# Swaps in a nanobody against dTTP/UTP pyrophosphatase

Target, dTTP/UTP pyrophosphatase: MLILASNSPRRKKLLEDAGVRFKVVSKPTDETVKERLKPEDYVMHLSLKKANEVFVDYTEDVVVAADTIVVYNGEILGKPVDEDHAFKMLKMLKAERHEVYTGVTIMSKDKQKTFYSVSEVWMKEYSELQILEYIKTGEPLDKAGAYAIQGLGEQLVDHFSGDFFTIVGLPLKQLLTELKTFDY

Starting nanobody, numbered sequentially along the chain: EVQLVESGGGVVQPGRSLRLSCAASGFDIDNYVMHWVRQAPGKGLEWIGNINILGAADYNPSLKSLVTISRDDSTNTLYLQMNSLRAEDTAIYYCARESFFDDSSSDIESLDYWGKGTLVTVSS

Here is the predicted structure of the unmutated complex.
């Protein structure tokens, strides 16, 4: 059985839209990282940690976990803590380029694979009013970098380079390719 | 800006075939589930089918033998092939993009961007 170790509606939707059969199991994860890690290593480390926390109870299944971060000028941007923080993040990203990293771990009793994917995103020259209107939707509050490219936040994005699904939160095509070597 | 532009409509005789096109801009068509929907004169919207992000199509059972949905990712274009057209196939044909935030119980409510439609008239 394939298990998605994530409560992200976006990751669930991607697998559903691809016609994949799975169930969702997630556990709270301490995302504290004591070491200073490069972005790629950070997301791979957290994806592995999330997979392990579910796998201990599902050792006969294949567990998939992921972690997604936004990186601007070498700095990892997490989820905003409130609307004021979301405003500051979106103002910082305005008319700028940033990167989105997603790390993925696939884990079974016999095999484990961890990888990452990176995409680049360019934001529009949006106004402060557009930021405030977007924050009122509630969409930015649970998103790294305070926006969602596949939702209402699409209006704030000018263009991107690389894999769209990496920006959404799950590099689906690469994941499906890797899953071919797993029995589930 | 997201746009969907249907084309290929017109007047056709019963029994003929027709291929409709939907040119997408502002997004990559293979990143979203894409739909075809039609509306006959005086009727409600009728779902024709969709194509998922891996290219697998699903159809309204009543239309399944008459239609084929495909896409060309290199030209960012969605297609609807219709065969053995009947007078009852006269309708405005729309392409539409599925919303990512959809928790709706209705396929129609899940569609965030629509084309303006292309009219197909099947007339003897």
């Amino acid at each position: 059985m394939l298990i998605l170790a994530s409560n992200s509606p976006r990751r669930k939707k991607l697998l559903e839209d691809a016609g994949v059969r799975f169930k969702v199991v997630s556990k709270p994860t301490d995302e504290t990282v004591k070491e200073r890690l490069k972005p790629e290593d950070y997301v791979m480390h957290l994806s592995l940690k999330k997979a392990n926390e579910v796998f201990v109870d599902y050792t006969e299944d294949v567990v998939v976990a992921a972690d997604t971060i936004v990186v601007y000028n070498g700095e990892i941007l997490g989820k905003p803590v409130d609307e004021d923080h979301a405003f500051k993040m979106l103002k910082m990203l305005k008319a700028e380029r940033h990167e989105v990293y997603t790390g993925v771990t696939i884990m079974s009793k016999d095999k484990q694979k961890t990888f990452y994917s990176v995409s680049e995103v360019w934001m529009k020259e949006y106004s402060e009013l557009q930021i405030l209107e977007y924050i009122k939707t509630g969409e930015p509050l649970d998103k790294a970098g305070a926006y969602a490219i596949q939702g209402l936040g699409e209006q704030l994005v000018d263009h991107f380079s690389g894999d769209f699904f990496t920006i959404v939160g799950l590099p689906l095509k690469q994941l499906l390719t890797e899953l071919k070597t797993f029995d589930y | 800006e997201v746009q969907l532009v249907e084309s290929g409509g017109g007047v056709v005789q019963p029994g003929r075939s027709l291929r409709l096109s939907c040119a997408a801009s502002g997004f990559d068509i293979d990143n979203y589930v894409m739909h075809w929907v039609r509306q006959a004169p005086g009727k409600g919207l009728e779902w024709i089918g969709n194509i998922n992000i891996l290219g697998a199509a699903d159809y309204n059972p009543s239309l399944k033998s008459l239609v084929t949905i495909s896409r060309d990712d290199s030209t960012n274009t969605l297609y609807l092939q219709m065969n053995s057209l009947r007078a009852e196939d006269t309708a405005i044909y729309y392409c539409a993009r599925e919303s990512f935030f959809d928790d709706s119980s209705s396929d129609i409510e899940s569609l965030d961007y629509w084309g303006k439609g292309t009219l197909v008239t099947v007339s003897s």

None of these binders has been made or assayed; all structures and binding effects are computed.

## 1. S106→R

S106→R, in CDR3, leaves predicted binding about the same. Neither serine nor arginine keeps in touch with the target, so the added charge apparently has no partner. The starting nanobody remains the working design.

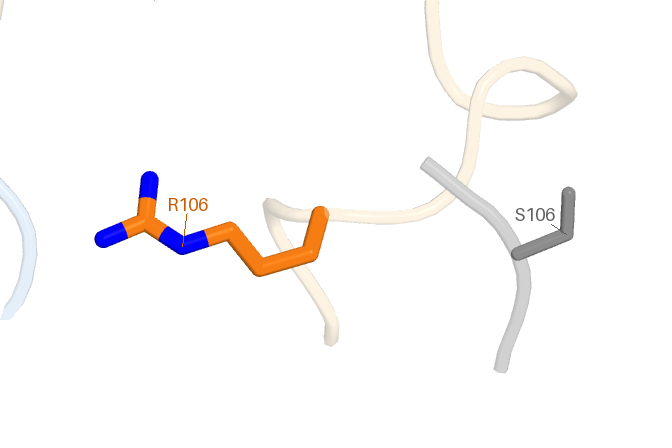
S106→R, with the old binder overlaid on the new pose, old side chain gray and new orange; target residues, blue in close-ups, are too distant to appear. Throughout, dashed lines are the polar contacts of just the one model drawn; the text goes by what most predictions agree on, which may be fewer bonds.

## 2. F100→P

The CDR3 swap F100→P is favored by the calculation. Phenylalanine lies against target R10, K13, L14, Q150 and V168, whereas proline keeps only Q150. Binder Y32 also leaves target F164, and binder R97 loses its salt bridge to target E154.

In exchange, binder I53 gains a backbone-to-backbone hydrogen bond with target D17. Proline restricts the backbone and may settle the loop into a better fit, though the contacts alone hardly explain the gain. P100 enters the working design.

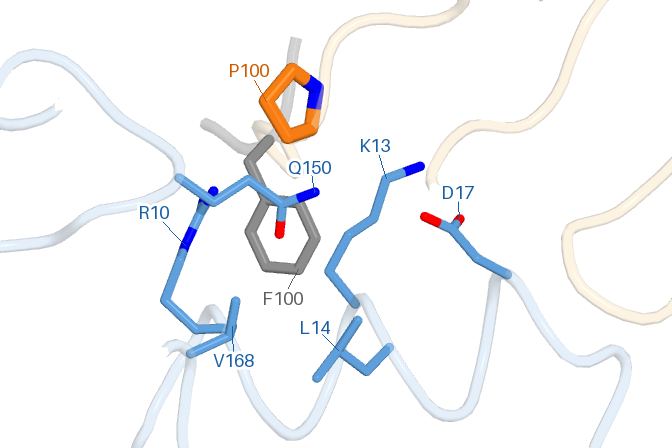
F100→P with target R10, K13, L14, D17, Q150 and V168.

## 3. D102→E

With D102→E in CDR3, the prediction is essentially unchanged. Aspartate forms a salt bridge with target K12 but sits near the like-charged target E16; the longer glutamate merely grazes target K13. Losing an attraction and a repulsion together may cancel out. D102 stays.

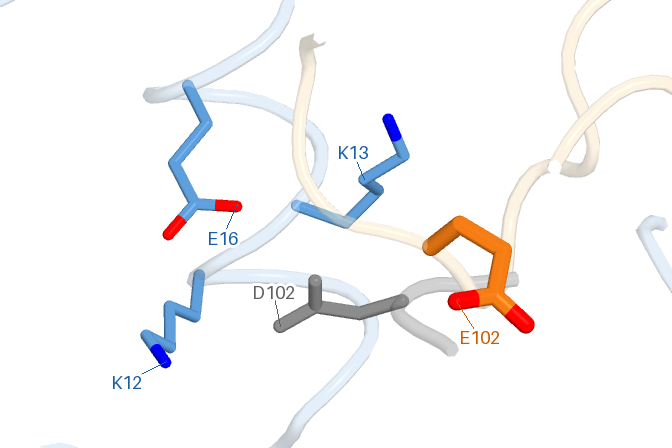
D102→E with target K12, K13 and E16.

## 4. N52→M

The CDR2 mutant N52→M is predicted to bind worse. Asparagine only brushes target D17, A18 and G19. Methionine rests against D17, but neighboring binder I53 loses target A18 and L172. The longer side chain probably makes its contact at that neighbor's expense, and the swap is dropped.

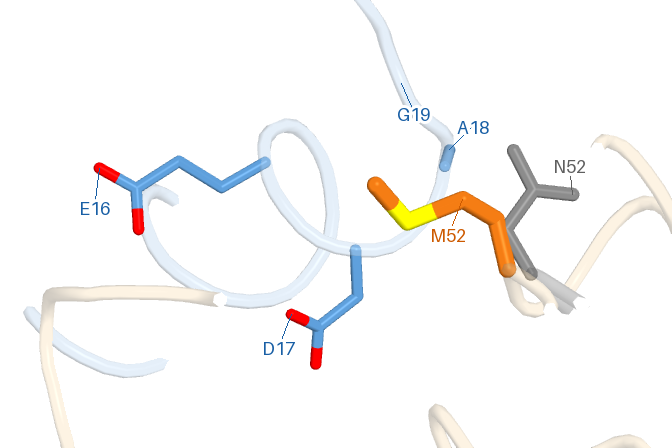
N52→M beside target E16, D17, A18 and G19.

## 5. D102→W

D102→W gives a predicted loss. Tryptophan gives up the salt bridge to target K12 and only skims target K13. Glutamate does the same without penalty, so the cost may come from accommodating a bulky ring with little to lie against. The working design is unchanged.

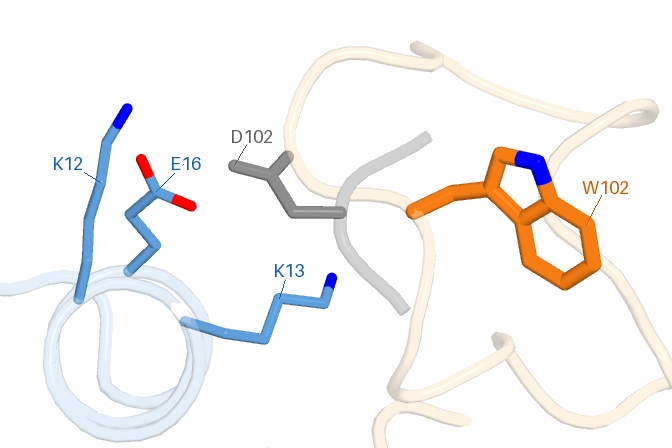
D102→W near target K12, K13 and E16.

## 6. L54→A

L54→A, in CDR2, is predicted to destabilize the complex greatly. Leucine fits against A18 and L176, both nonpolar residues in target helices. With alanine, the model cannot place the binder reliably. A methyl group is presumably too short to cover this patch, and L54 is kept.

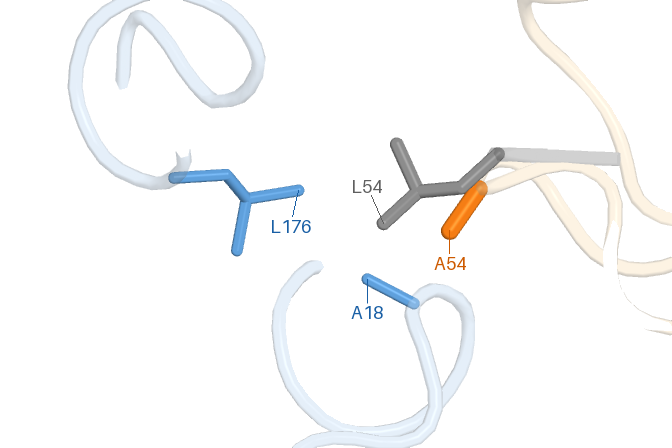
L54→A with target A18 and L176.

## 7. I53→V

By the model, the CDR2 mutant I53→V is less likely to bind. Isoleucine contacts target D17, A18, F165 and L172. Valine, one carbon smaller, keeps D17 and A18 but loses F165, L172 and the backbone hydrogen bond to D17. Reach seems to matter here as well as nonpolar character. I53 stays.

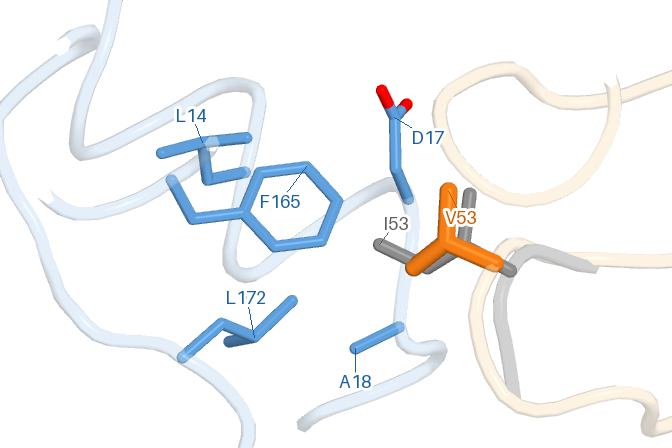
I53→V among target L14, D17, A18, F165 and L172.

## 8. F101→L

The calculation is indifferent to F101→L in CDR3. Phenylalanine touches target R10 and G151, while leucine retains just G151. This suggests that the aromatic ring and its R10 contact are dispensable. The working design keeps F101.

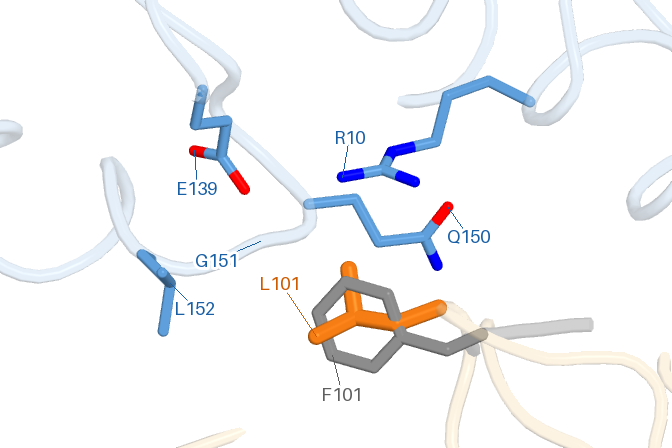
F101→L with target R10, E139, Q150, G151 and L152.

## 9. V33→Q

V33→Q, in CDR1, is disfavored by the calculation. Valine sits against target D17. The mutant yields no dependable arrangement of the complex, so its contacts cannot be read; a longer polar side chain may fit poorly so near the target helix. V33 is retained.

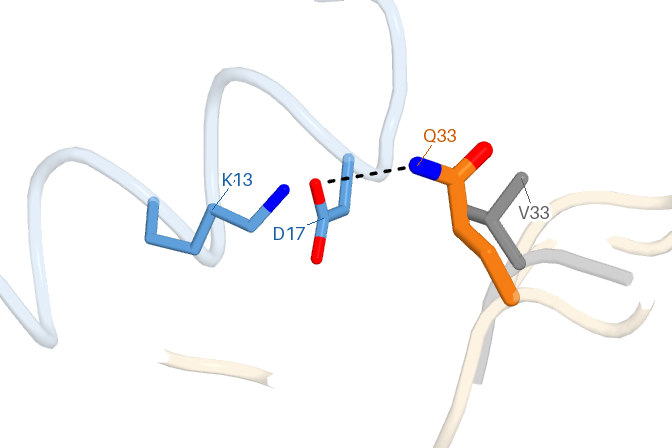
V33→Q beside target K13 and D17.

## 10. D102→P

D102→P brings neither a predicted gain nor a loss. Proline trades aspartate's charged neighbors, target K12 and E16, for contact with target P9 and R10. Meanwhile binder F101 shifts from target R10 to L152. The exchanges appear to balance, and the swap is not carried forward.

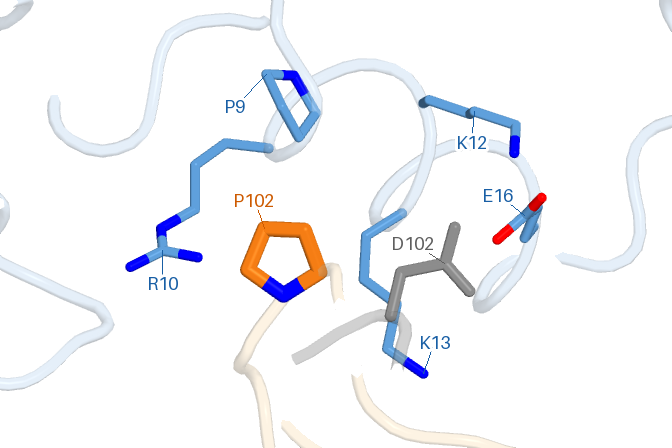
D102→P with target P9, R10, K12, K13 and E16.

## 11. F101→E

The F101→E mutant is predicted to bind worse. Phenylalanine meets target R10 and G151, but with glutamate the binder's placement becomes uncertain. Since leucine is tolerated, the likely problem is putting a charge where a nonpolar side chain rests against the target. F101 stays.

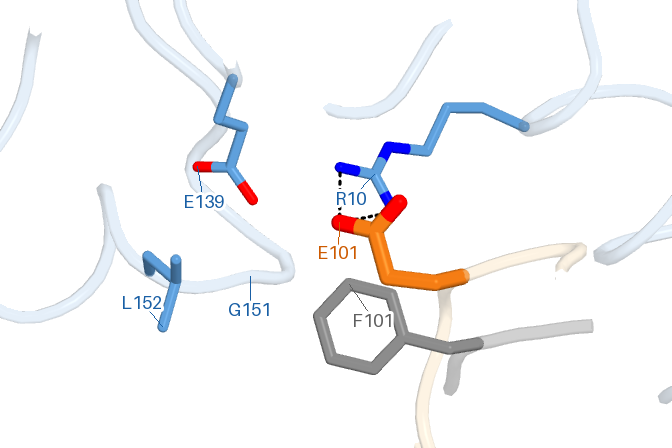
F101→E near target R10, E139, G151 and L152.

## 12. I53→R

A large predicted loss follows I53→R. Isoleucine occupies the nonpolar patch of target A18, F165 and L172, and with arginine the model finds no convincing way to seat the binder. Burying a long, charged side chain there is probably costly in both space and lost hydration. The swap is discarded.

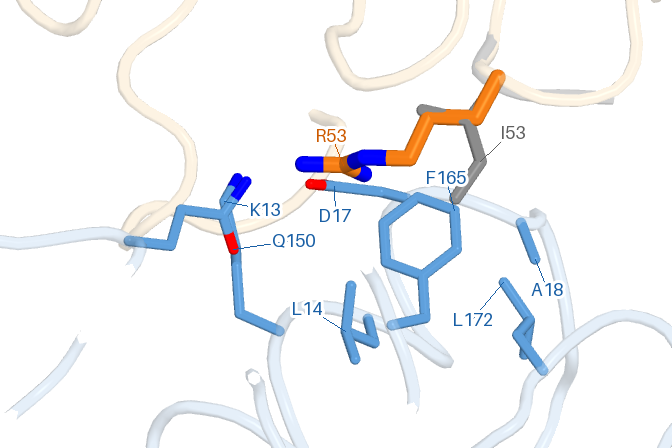
I53→R, overlaid on the earlier design's pose, with target K13, L14, D17, A18, Q150, F165 and L172.

## 13. D102→G

D102→G is predicted to stabilize the complex. The salt bridge to target K12 and the repulsion from target E16 both disappear, and glycine only brushes target K13 and E16. Further along the loop, binder S104 gains hydrogen bonds to target K13 and D17.

Removing the charge cannot be the whole explanation, since proline and tryptophan also remove it without benefit. Glycine's backbone freedom may let the loop bring S104 into place. G102 joins P100 in the working design.

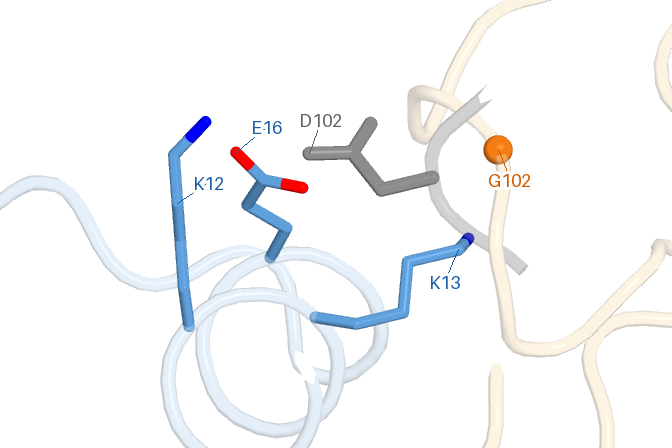
D102→G with target K12, K13 and E16.

## 14. N31→H

The CDR1 mutant N31→H is predicted to bind better. Histidine preserves asparagine's contacts with target F164 and F165 and adds a backbone hydrogen bond to target Q150. Its ring may suit these aromatic neighbors while positioning the backbone for that bond. H31 is carried forward.

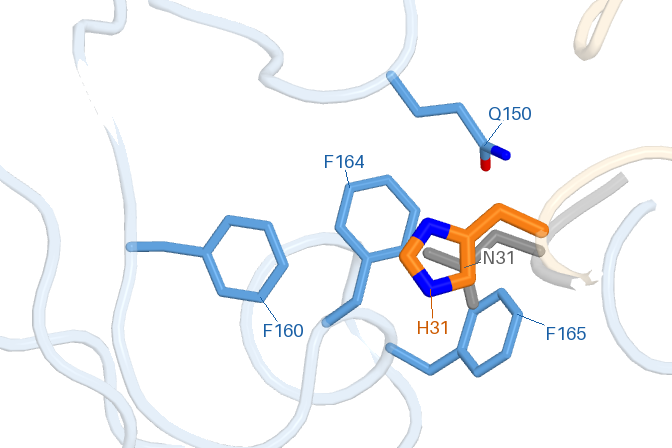
N31→H with target Q150, F160, F164 and F165.

## 15. I53→V

I53→V, now in a working design carrying H31 and G102, is strongly disfavored by the calculation. Valine touches target D17, A18 and F165, but again loses target L172 and the backbone hydrogen bond to D17. Both valine mutants share those losses, which points to them as the cause; the contacts do not explain why the penalty is larger here. I53 stays.

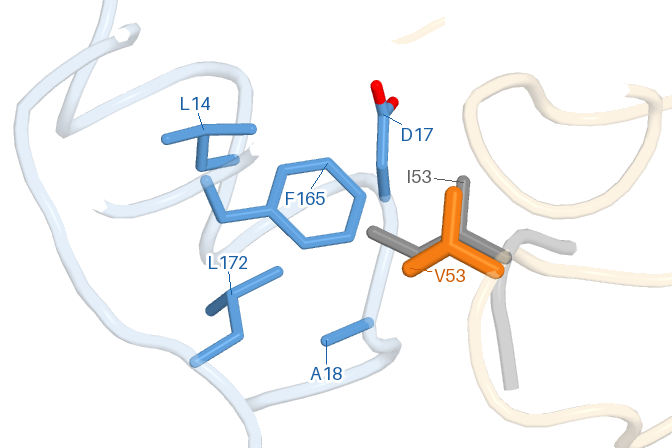
I53→V with target L14, D17, A18, F165 and L172.

## The resulting design

The best design carries N31→H + F100→P + D102→G. It is predicted to bind far better than the starting nanobody, with moderate confidence in the modelled interface.

Final sequence: EVQLVESGGGVVQPGRSLRLSCAASGFDIDHYVMHWVRQAPGKGLEWIGNINILGAADYNPSLKSLVTISRDDSTNTLYLQMNSLRAEDTAIYYCARESPFGDSSSDIESLDYWGKGTLVTVSS

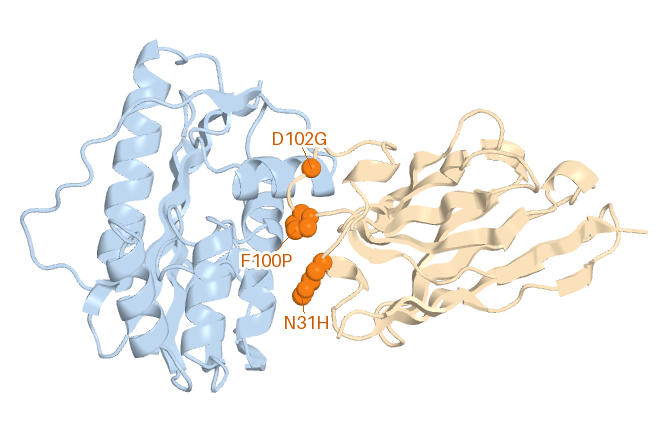
The final complex, target pale blue and binder pale orange, with N31→H + F100→P + D102→G as orange spheres.

## What this target wants from a binder

The predictions favor substantial aliphatic side chains in CDR2. Binder I53 reaches target A18, F165 and L172 while its backbone bonds to D17, and binder L54 covers target A18 and L176. In CDR1, they favor histidine at 31 against target F164 and F165, and compact valine at 33 beside target D17.

In CDR3, loop shape appears to matter: the model prefers proline at 100 and glycine at 102, with binder S104 bonding to target K13 and D17. Binder position 101 accepts nonpolar phenylalanine or leucine.

The binder changes to avoid, by these predictions, are shortening 53 or 54, introducing arginine at 53 or glutamate at 101, and adding bulk with glutamine at 33, methionine at 52 or tryptophan at 102.